# Mutational analysis of an antibody Fv modelled against a HotDog domain protein

The antibody Fv covered one face of a helix, the loop and strand that follow it, and part of the C-terminal tail of its target, an acyl-CoA thioesterase-like N-terminal HotDog domain-containing protein from Pseudorhodoferax sp. Leaf274. All structures and binding effects described here were computed, and none was measured.

Target sequence: MVAGFAESAATLHLIEAIGGAKFPKCIDFSIDYLRSGRPEDTYASCEIVRLGARVALVQVRCWQGKGPDQPITVARGNFLLTEANP

Starting Fv: VH: QVQLVQSGAEVRKPGASVKVSCKASGDGFRYSSISWVRQAPGQGLEWMGSIVVIYDKPAYAQKFQGRVTITADESTSTAYMELSSLRSEDTAIYYCARGWAPLYQLFSWGKGTLVTVSS VL: DIQMTQSPSTLSASIGDRVTITCRASEGIGKDLAWYQQKPGKAPKLLIYKASNLASGAPSRFSGSGSGTDFTLTISSLQPDDFATYYCQQTLKPPYTFGGGTKLEIK

Residues were numbered sequentially along each chain, without an antibody numbering scheme. On the target, the helix presented Ser8, Thr11, Leu12, Ile15 and Glu16, the loop Gly19 to Ala21, the strand Phe23 and Lys25, and the tail Ala84 to Pro86. The starting Fv met this surface mainly through its heavy-chain CDRs. Each design was made from the running best and compared with it.

1. Light-chain p.Ala55Ser altered a CDR-L2 residue that had no stable contact with the target. So edited, the Fv was predicted to bind about as strongly as before, and the starting design remained the running best. Serine made no lasting contact either, so its hydroxyl probably had nothing to engage.

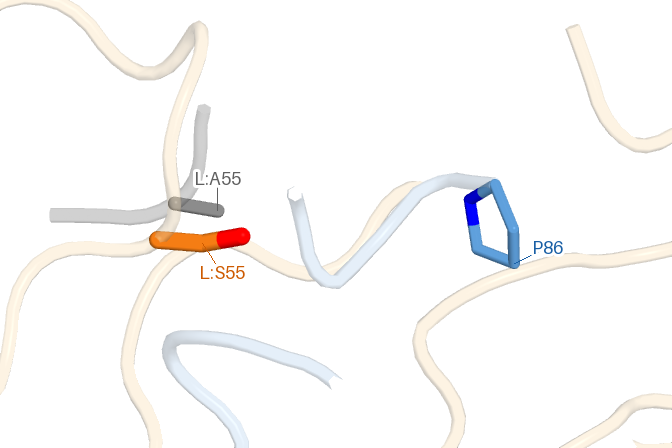
Light-chain p.Ala55Ser is shown with target Pro86, with the old side chain in gray, the new one in orange and the target in blue. Dashes in these pictures mark polar contacts in a single prediction; the discussion ignores those that don't recur across predictions.

2. Heavy-chain p.Tyr31Lys and p.Leu103Glu were combined with light-chain p.Ser56Phe. Tyr31, in CDR-H1, had hydrogen-bonded to target Ser8 and packed against Ser8, Thr11, Leu12 and Phe23; Leu103, in CDR-H3, had rested on target Ile15 and Gly19; and Ser56 had grazed target Pro86. For this combination, predicted binding was lower, and it was discarded. The Fv could not be placed reliably. Two charges facing largely nonpolar surface were a plausible cause, although no mutation was isolated.

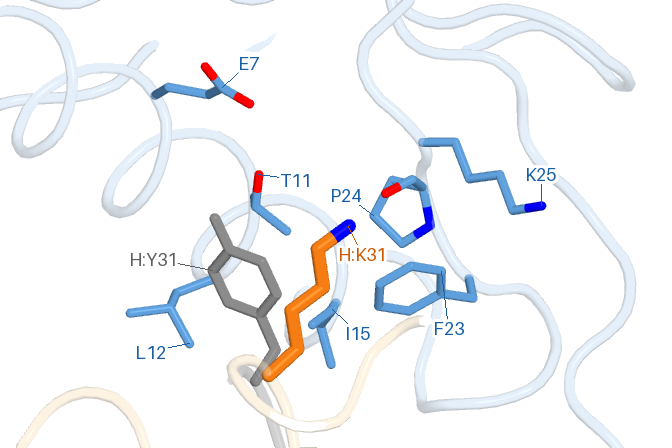
Heavy-chain p.Tyr31Lys is overlaid on the earlier design's pose, near target Thr11, Leu12, Ile15 and Phe23.

3. Heavy-chain p.Tyr31Trp alone enlarged the ring that lay between the target's helix and Phe23. The mutation made the Fv bind worse in the prediction, and tyrosine stayed. No dependable pose emerged, but the bulkier indole may have fitted poorly, and it lacked the tyrosine hydroxyl, a likely partner for target Ser8.

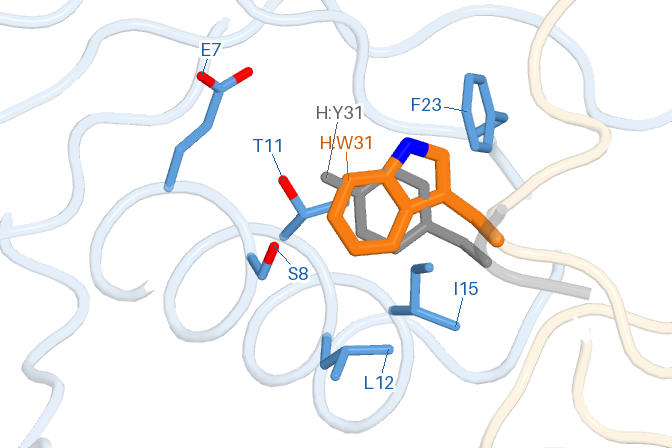
Heavy-chain p.Tyr31Trp is shown with target Glu7, Ser8, Thr11, Leu12, Ile15 and Phe23.

4. Heavy-chain p.Trp100Met and p.Ala101Trp, both in CDR-H3, accompanied the light-chain framework mutation p.Tyr49Ile. Trp100 had packed against target Ile15 and Phe23, while Ala101 had only brushed target Leu12 and Ile15, and Tyr49 target Gly19 and Ala21. Swapping these in left a weaker predicted binder, which was not kept. Its placement was uncertain. Removing a broad ring from one position and crowding one into the next may have spoiled the fit around target Ile15.

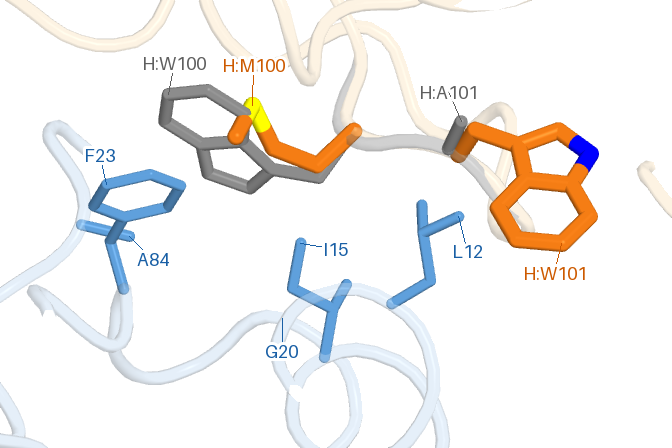
Heavy-chain p.Trp100Met and p.Ala101Trp are overlaid on the earlier design's pose, with target Leu12, Ile15, Gly20, Phe23 and Ala84.

5. Heavy-chain p.Tyr55Phe and p.Pro102Lys were made with light-chain p.Tyr49His. Tyr55, in CDR-H2, had just reached target Leu12, Pro102 had lain against target Ile15 and Glu16, and Tyr49 had skimmed the target loop. The mutant was expected to bind more avidly than the running best, and it took that place. Phe55 now packed against target Leu12, whereas Lys102 only grazed target Glu16, and His49 target Gly19. Heavy-chain Asp27 and Tyr31 gained packing against target Phe23 and Ile15, respectively. Closer nonpolar contact may have explained the gain, which could not be assigned to one mutation.

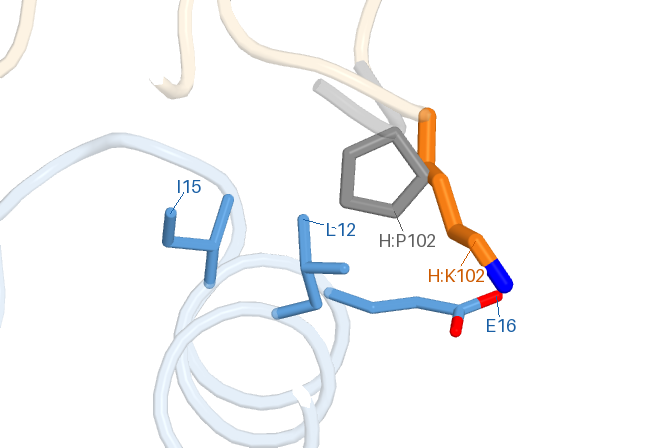
Heavy-chain p.Pro102Lys is shown with target Leu12, Ile15 and Glu16.

6. Heavy-chain p.Tyr31Leu replaced the residue that bonded to target Ser8 and now also covered Ile15. With this edit, the Fv was predicted to bind far less strongly, and the running best stood. No reliable pose was obtained. Hydrophobicity alone seemed insufficient here, since leucine offers neither a flat ring nor a hydrogen-bonding side chain.

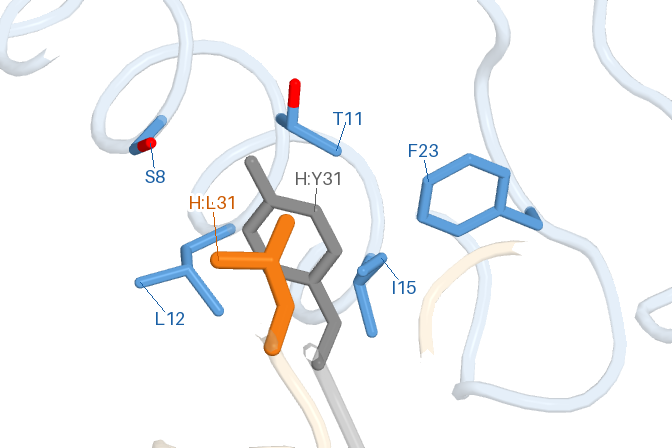
Heavy-chain p.Tyr31Leu is shown with target Ser8, Thr11, Leu12, Ile15 and Phe23.

7. Heavy-chain p.Tyr31Asn put a small amide in place of the same tyrosine, between the target's helix and strand. For this mutation, computed binding was much lower, and it was dropped. The complex was poorly defined. Asparagine can form hydrogen bonds, but it was probably too short and polar to bridge target Ser8 and Phe23.

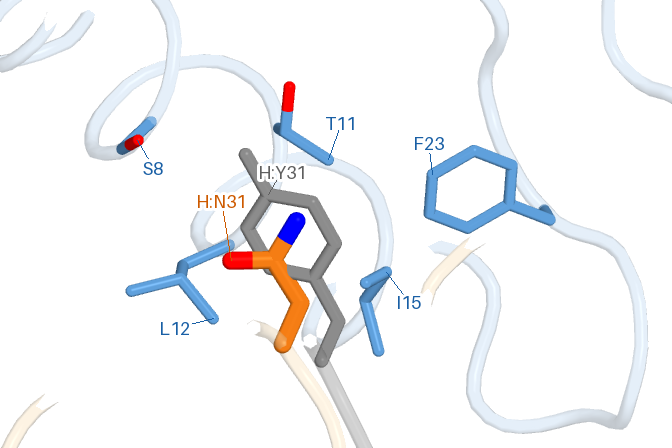
Heavy-chain p.Tyr31Asn is shown with target Ser8, Thr11, Leu12, Ile15 and Phe23.

8. Heavy-chain p.Gly28Met, p.Tyr31Phe and p.Ala101Asp changed that tyrosine and two residues with marginal contacts, Gly28 at target Phe23 and Ala101 at target Leu12 and Ile15. Together they made the modelled Fv bind far worse and were rejected. No trustworthy pose resulted. The lost hydroxyl may have mattered, but so may the added bulk at position 28 or a carboxylate beside nonpolar side chains.

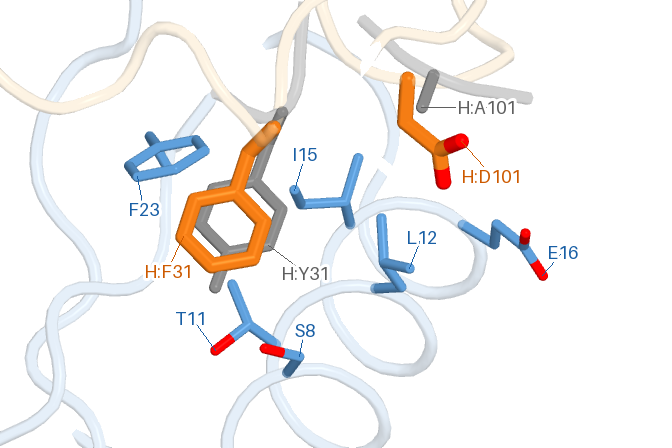
Heavy-chain p.Tyr31Phe and p.Ala101Asp are shown with target Ser8, Thr11, Leu12, Ile15, Glu16 and Phe23.

9. Heavy-chain p.Gln105Met replaced a CDR-H3 glutamine that had hydrogen-bonded to the backbone of target Gly19. Swapping in methionine left the Fv a stronger predicted binder, and it became the running best. Met105 packed against target Gly20, while light-chain His49 gained a hydrogen bond to the Gly19 backbone. Glycine leaves the main chain exposed, so this single mutation probably added nonpolar contact without depriving the loop of a polar partner.

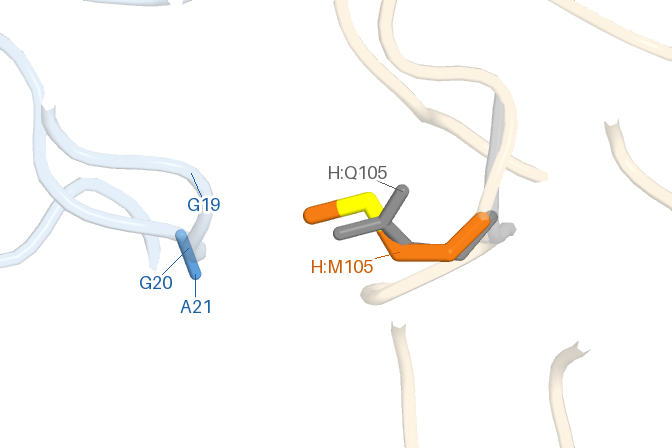
Heavy-chain p.Gln105Met is shown with target Gly19, Gly20 and Ala21.

10. Heavy-chain p.Asp27Glu, p.Tyr31Trp and p.Lys102Arg each enlarged a side chain while preserving its character. Asp27 had formed a salt bridge with target Lys25 and touched Phe23, Tyr31 had spanned helix and strand, and Lys102 had grazed target Glu16. The mutant was expected to bind far less avidly than the running best and was set aside. It could not be positioned with confidence. Tryptophan, already unfavorable alone, probably contributed.

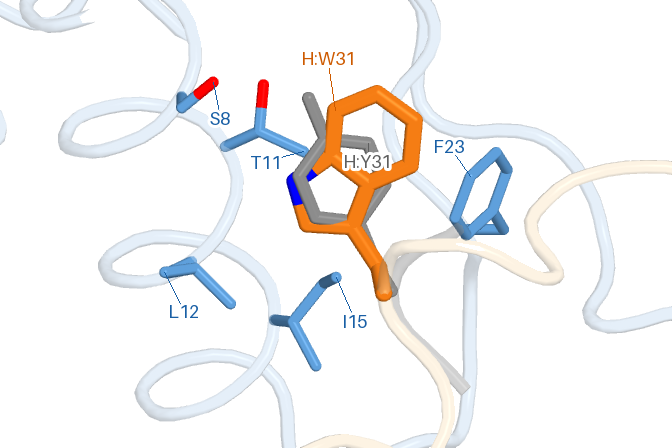
Heavy-chain p.Tyr31Trp is shown with target Ser8, Thr11, Leu12, Ile15 and Phe23.

11. Heavy-chain p.Phe107Arg was joined by light-chain p.Leu33Val and p.His49Tyr. Phe107, in CDR-H3, had rested on target Ala21, Leu33 had made no stable contact, and His49 had bonded to target Gly19. So edited, the Fv was predicted to bind less strongly, and the running best was unchanged. Arg107 bonded to the target's Gly19 backbone and packed against Gly20, but Tyr49 only skimmed the loop. Heavy-chain Trp100 shifted its packing from target Ala21 to Gly20, which heavy-chain Met105 no longer covered. The new bond apparently did not repay the disturbance around the loop.

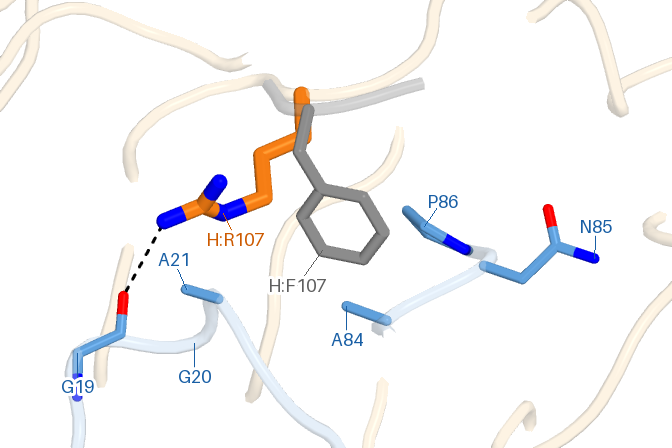
Heavy-chain p.Phe107Arg is shown with target Gly19 to Ala21 and Ala84 to Pro86.

12. Heavy-chain p.Lys102Pro and p.Phe107Arg were combined with light-chain p.His49Tyr. On the target, the old residues had respectively brushed Glu16, packed against Ala21 and bonded to Gly19. For this set, predicted binding was lower, and it was not retained. Pro102 again lay against target Ile15 and Glu16, and Arg107 bonded to the target's Gly20 backbone and touched Pro86. However, the light-chain hydrogen bond disappeared, and heavy-chain Asp27, Trp100 and Leu103 lost packing against target Phe23, Ala21 and Glu16, respectively. The two mutations shared with the preceding design were plausible causes but could not be separated.

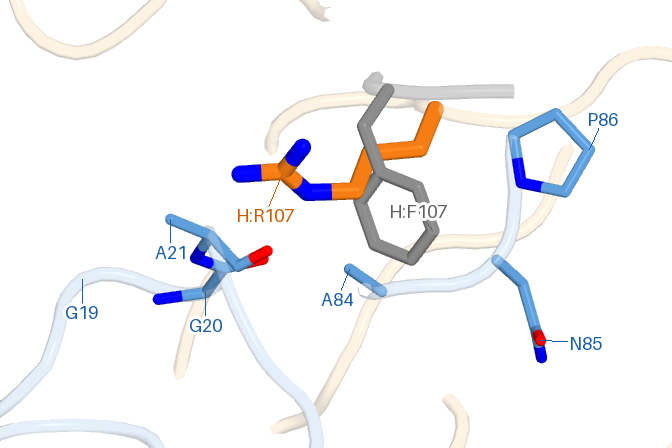
Heavy-chain p.Phe107Arg is shown with target Gly19, Gly20, Ala21, Ala84, Asn85 and Pro86.

13. Heavy-chain p.Asp27Gly, p.Tyr31Thr and p.Leu103Arg replaced the partner of target Lys25, the ring beside target Ser8, and a leucine lying on target Ile15, Glu16 and Gly19. They made the Fv bind far worse in the prediction and were discarded. No credible pose was found, although losing a salt bridge and a ring while placing charge near target Ile15 could each have been costly.

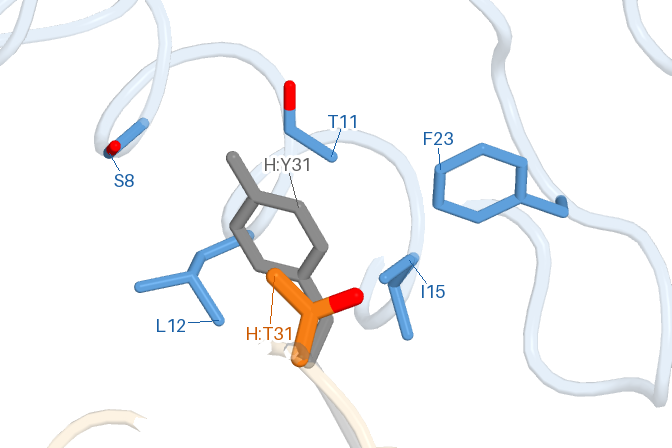
Heavy-chain p.Tyr31Thr is overlaid on the earlier design's pose, with target Ser8, Thr11, Leu12, Ile15 and Phe23.

14. Heavy-chain p.Ser33Tyr in CDR-H1 and p.Pro58Ile in CDR-H2 accompanied light-chain p.Leu92Gln in CDR-L3. None of the old residues had touched the target consistently. Swapping these in gave a stronger predicted binder, which became the running best. The new residues also lacked stable contacts, but heavy-chain Asp27 gained packing against target Lys25, and heavy-chain Phe55 regained it against target Leu12. Heavy-chain Trp100 moved a hydrogen bond from the target's Gly20 backbone to that of Ala21, and heavy-chain Leu103 left target Glu16. The benefit was presumably indirect, perhaps through CDR shape, and the contacts did not reveal which mutation was responsible.

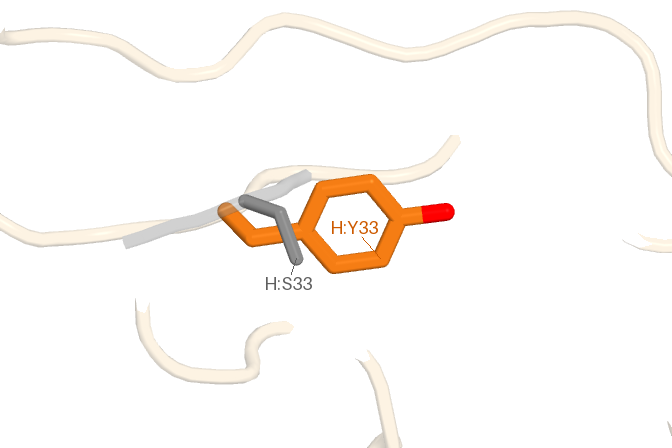
Heavy-chain p.Ser33Tyr is shown, with no target residue close enough to be drawn.

15. Heavy-chain p.Gly28Val, p.Phe55Leu and p.Leu103Ile were made together. Gly28 had grazed target Phe23, Phe55 had covered target Leu12, and Leu103 had rested on target Ile15 and Gly19. The mutant was expected to bind less avidly than the running best and was dropped. Val28 packed against Phe23 and Ile103 kept the leucine's contacts, but Leu55 lost its hold. Elsewhere in the heavy chain, Arg30 bonded to target Ser8, Ile54 reached target Leu12 and Lys102 formed a salt bridge with target Glu16, while Asp27 lost its packing and its salt bridge to target Lys25. The losses at positions 27 and 55 may have outweighed these gains.

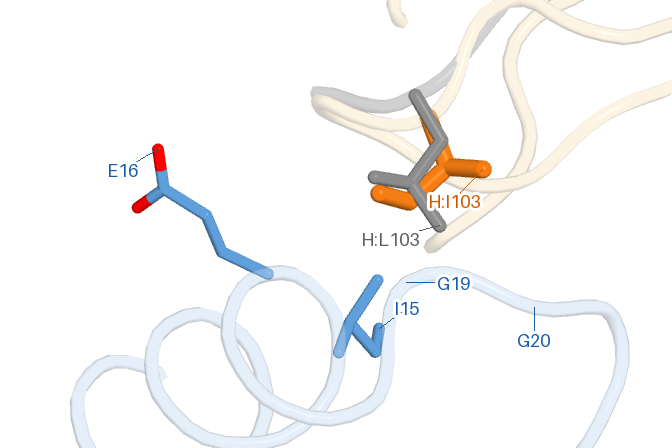
Heavy-chain p.Leu103Ile is shown with target Ile15, Glu16, Gly19 and Gly20.

16. Heavy-chain p.Asp27Asn, p.Tyr31His and p.Leu103Val altered residues whose target partners had included Lys25, Ser8 and Ile15, respectively. With these edits, the Fv was predicted to bind far less strongly, and the running best stood. Asn27 still touched target Phe23, His31 packed against target Thr11, Leu12, Ile15 and Phe23, and Val103 retained the leucine's contacts. The links to target Lys25 and Ser8 were gone, suggesting that the remaining packing could not compensate for the salt bridge and hydrogen bond.

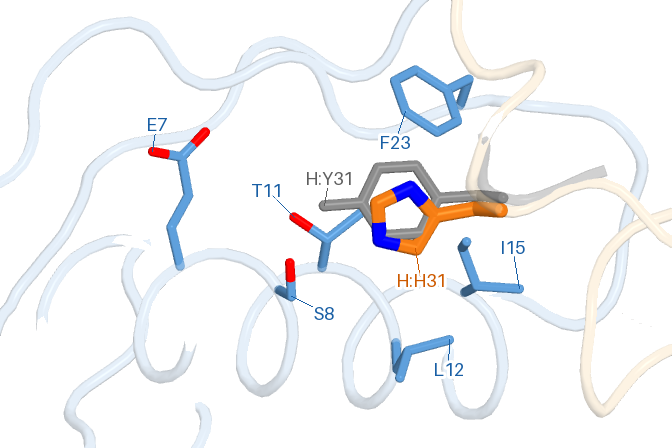
Heavy-chain p.Tyr31His is shown with target Glu7, Ser8, Thr11, Leu12, Ile15 and Phe23.

17. Heavy-chain p.Gly28Val and p.Ser108Gln were combined with light-chain p.His49Tyr. Gly28 had brushed target Phe23, Ser108 in CDR-H3 had hydrogen-bonded to target Asn85, and His49 to target Gly19. The mutations made the modelled Fv bind worse and were not kept. Gln108 preserved the Asn85 bond, Val28 packed against Phe23, and Tyr49 covered target Gly19 and Gly20 without a hydrogen bond. Heavy-chain Arg30 bonded to target Ser8, but heavy-chain Asp27 lost packing against target Phe23 and Lys25. Both designs containing Val28 showed this exchange, so valine may have shifted CDR-H1, although the lost histidine bond could also have contributed.

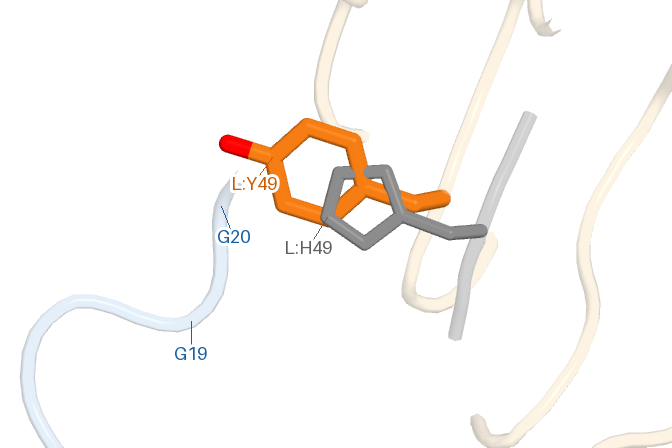
Light-chain p.His49Tyr is shown with target Gly19 and Gly20.

Design 14 was the best overall. It carried heavy-chain p.Ser33Tyr, p.Tyr55Phe, p.Pro58Ile, p.Pro102Lys and p.Gln105Met with light-chain p.Tyr49His and p.Leu92Gln. It was predicted to bind far better than the starting Fv, although its interface was modelled with only moderate confidence.

Final Fv: VH: QVQLVQSGAEVRKPGASVKVSCKASGDGFRYSYISWVRQAPGQGLEWMGSIVVIFDKIAYAQKFQGRVTITADESTSTAYMELSSLRSEDTAIYYCARGWAKLYMLFSWGKGTLVTVSS VL: DIQMTQSPSTLSASIGDRVTITCRASEGIGKDLAWYQQKPGKAPKLLIHKASNLASGAPSRFSGSGSGTDFTLTISSLQPDDFATYYCQQTQKPPYTFGGGTKLEIK

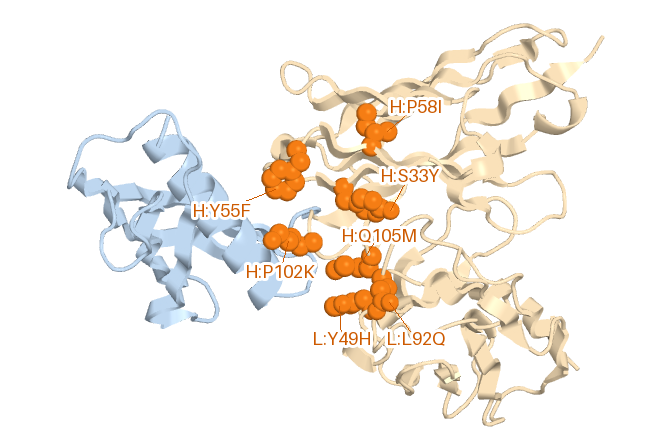
The final complex is shown with the target in pale blue, the Fv in pale orange and the side chains that differ from the start as orange spheres.

The predictions most clearly favored tyrosine at heavy-chain position 31, where it bonded to target Ser8 and covered Thr11, Leu12, Ile15 and Phe23. Every design that replaced it fared worse, including those with tryptophan, leucine or asparagine alone. At heavy-chain position 105, they favored methionine over glutamine against target Gly20. Evidence from combined mutations was less direct, but in the heavy chain it supported an aspartate at 27 for target Lys25, a phenyl ring at 55 for target Leu12, tryptophan at 100 and an aliphatic residue at 103 around target Ile15, and phenylalanine at 107 between target Ala21 and the tail. Light-chain His49 supplied a hydrogen bond to the target's Gly19 backbone. The predictions disfavored designs with charge at heavy-chain positions 101, 103 or 107, added bulk at 28 or 101, or tyrosine restored at light-chain position 49. Overall, they favored aromatic and aliphatic cover over the target's nonpolar patch, with polar partners for Ser8, Gly19 and Lys25 at its edges.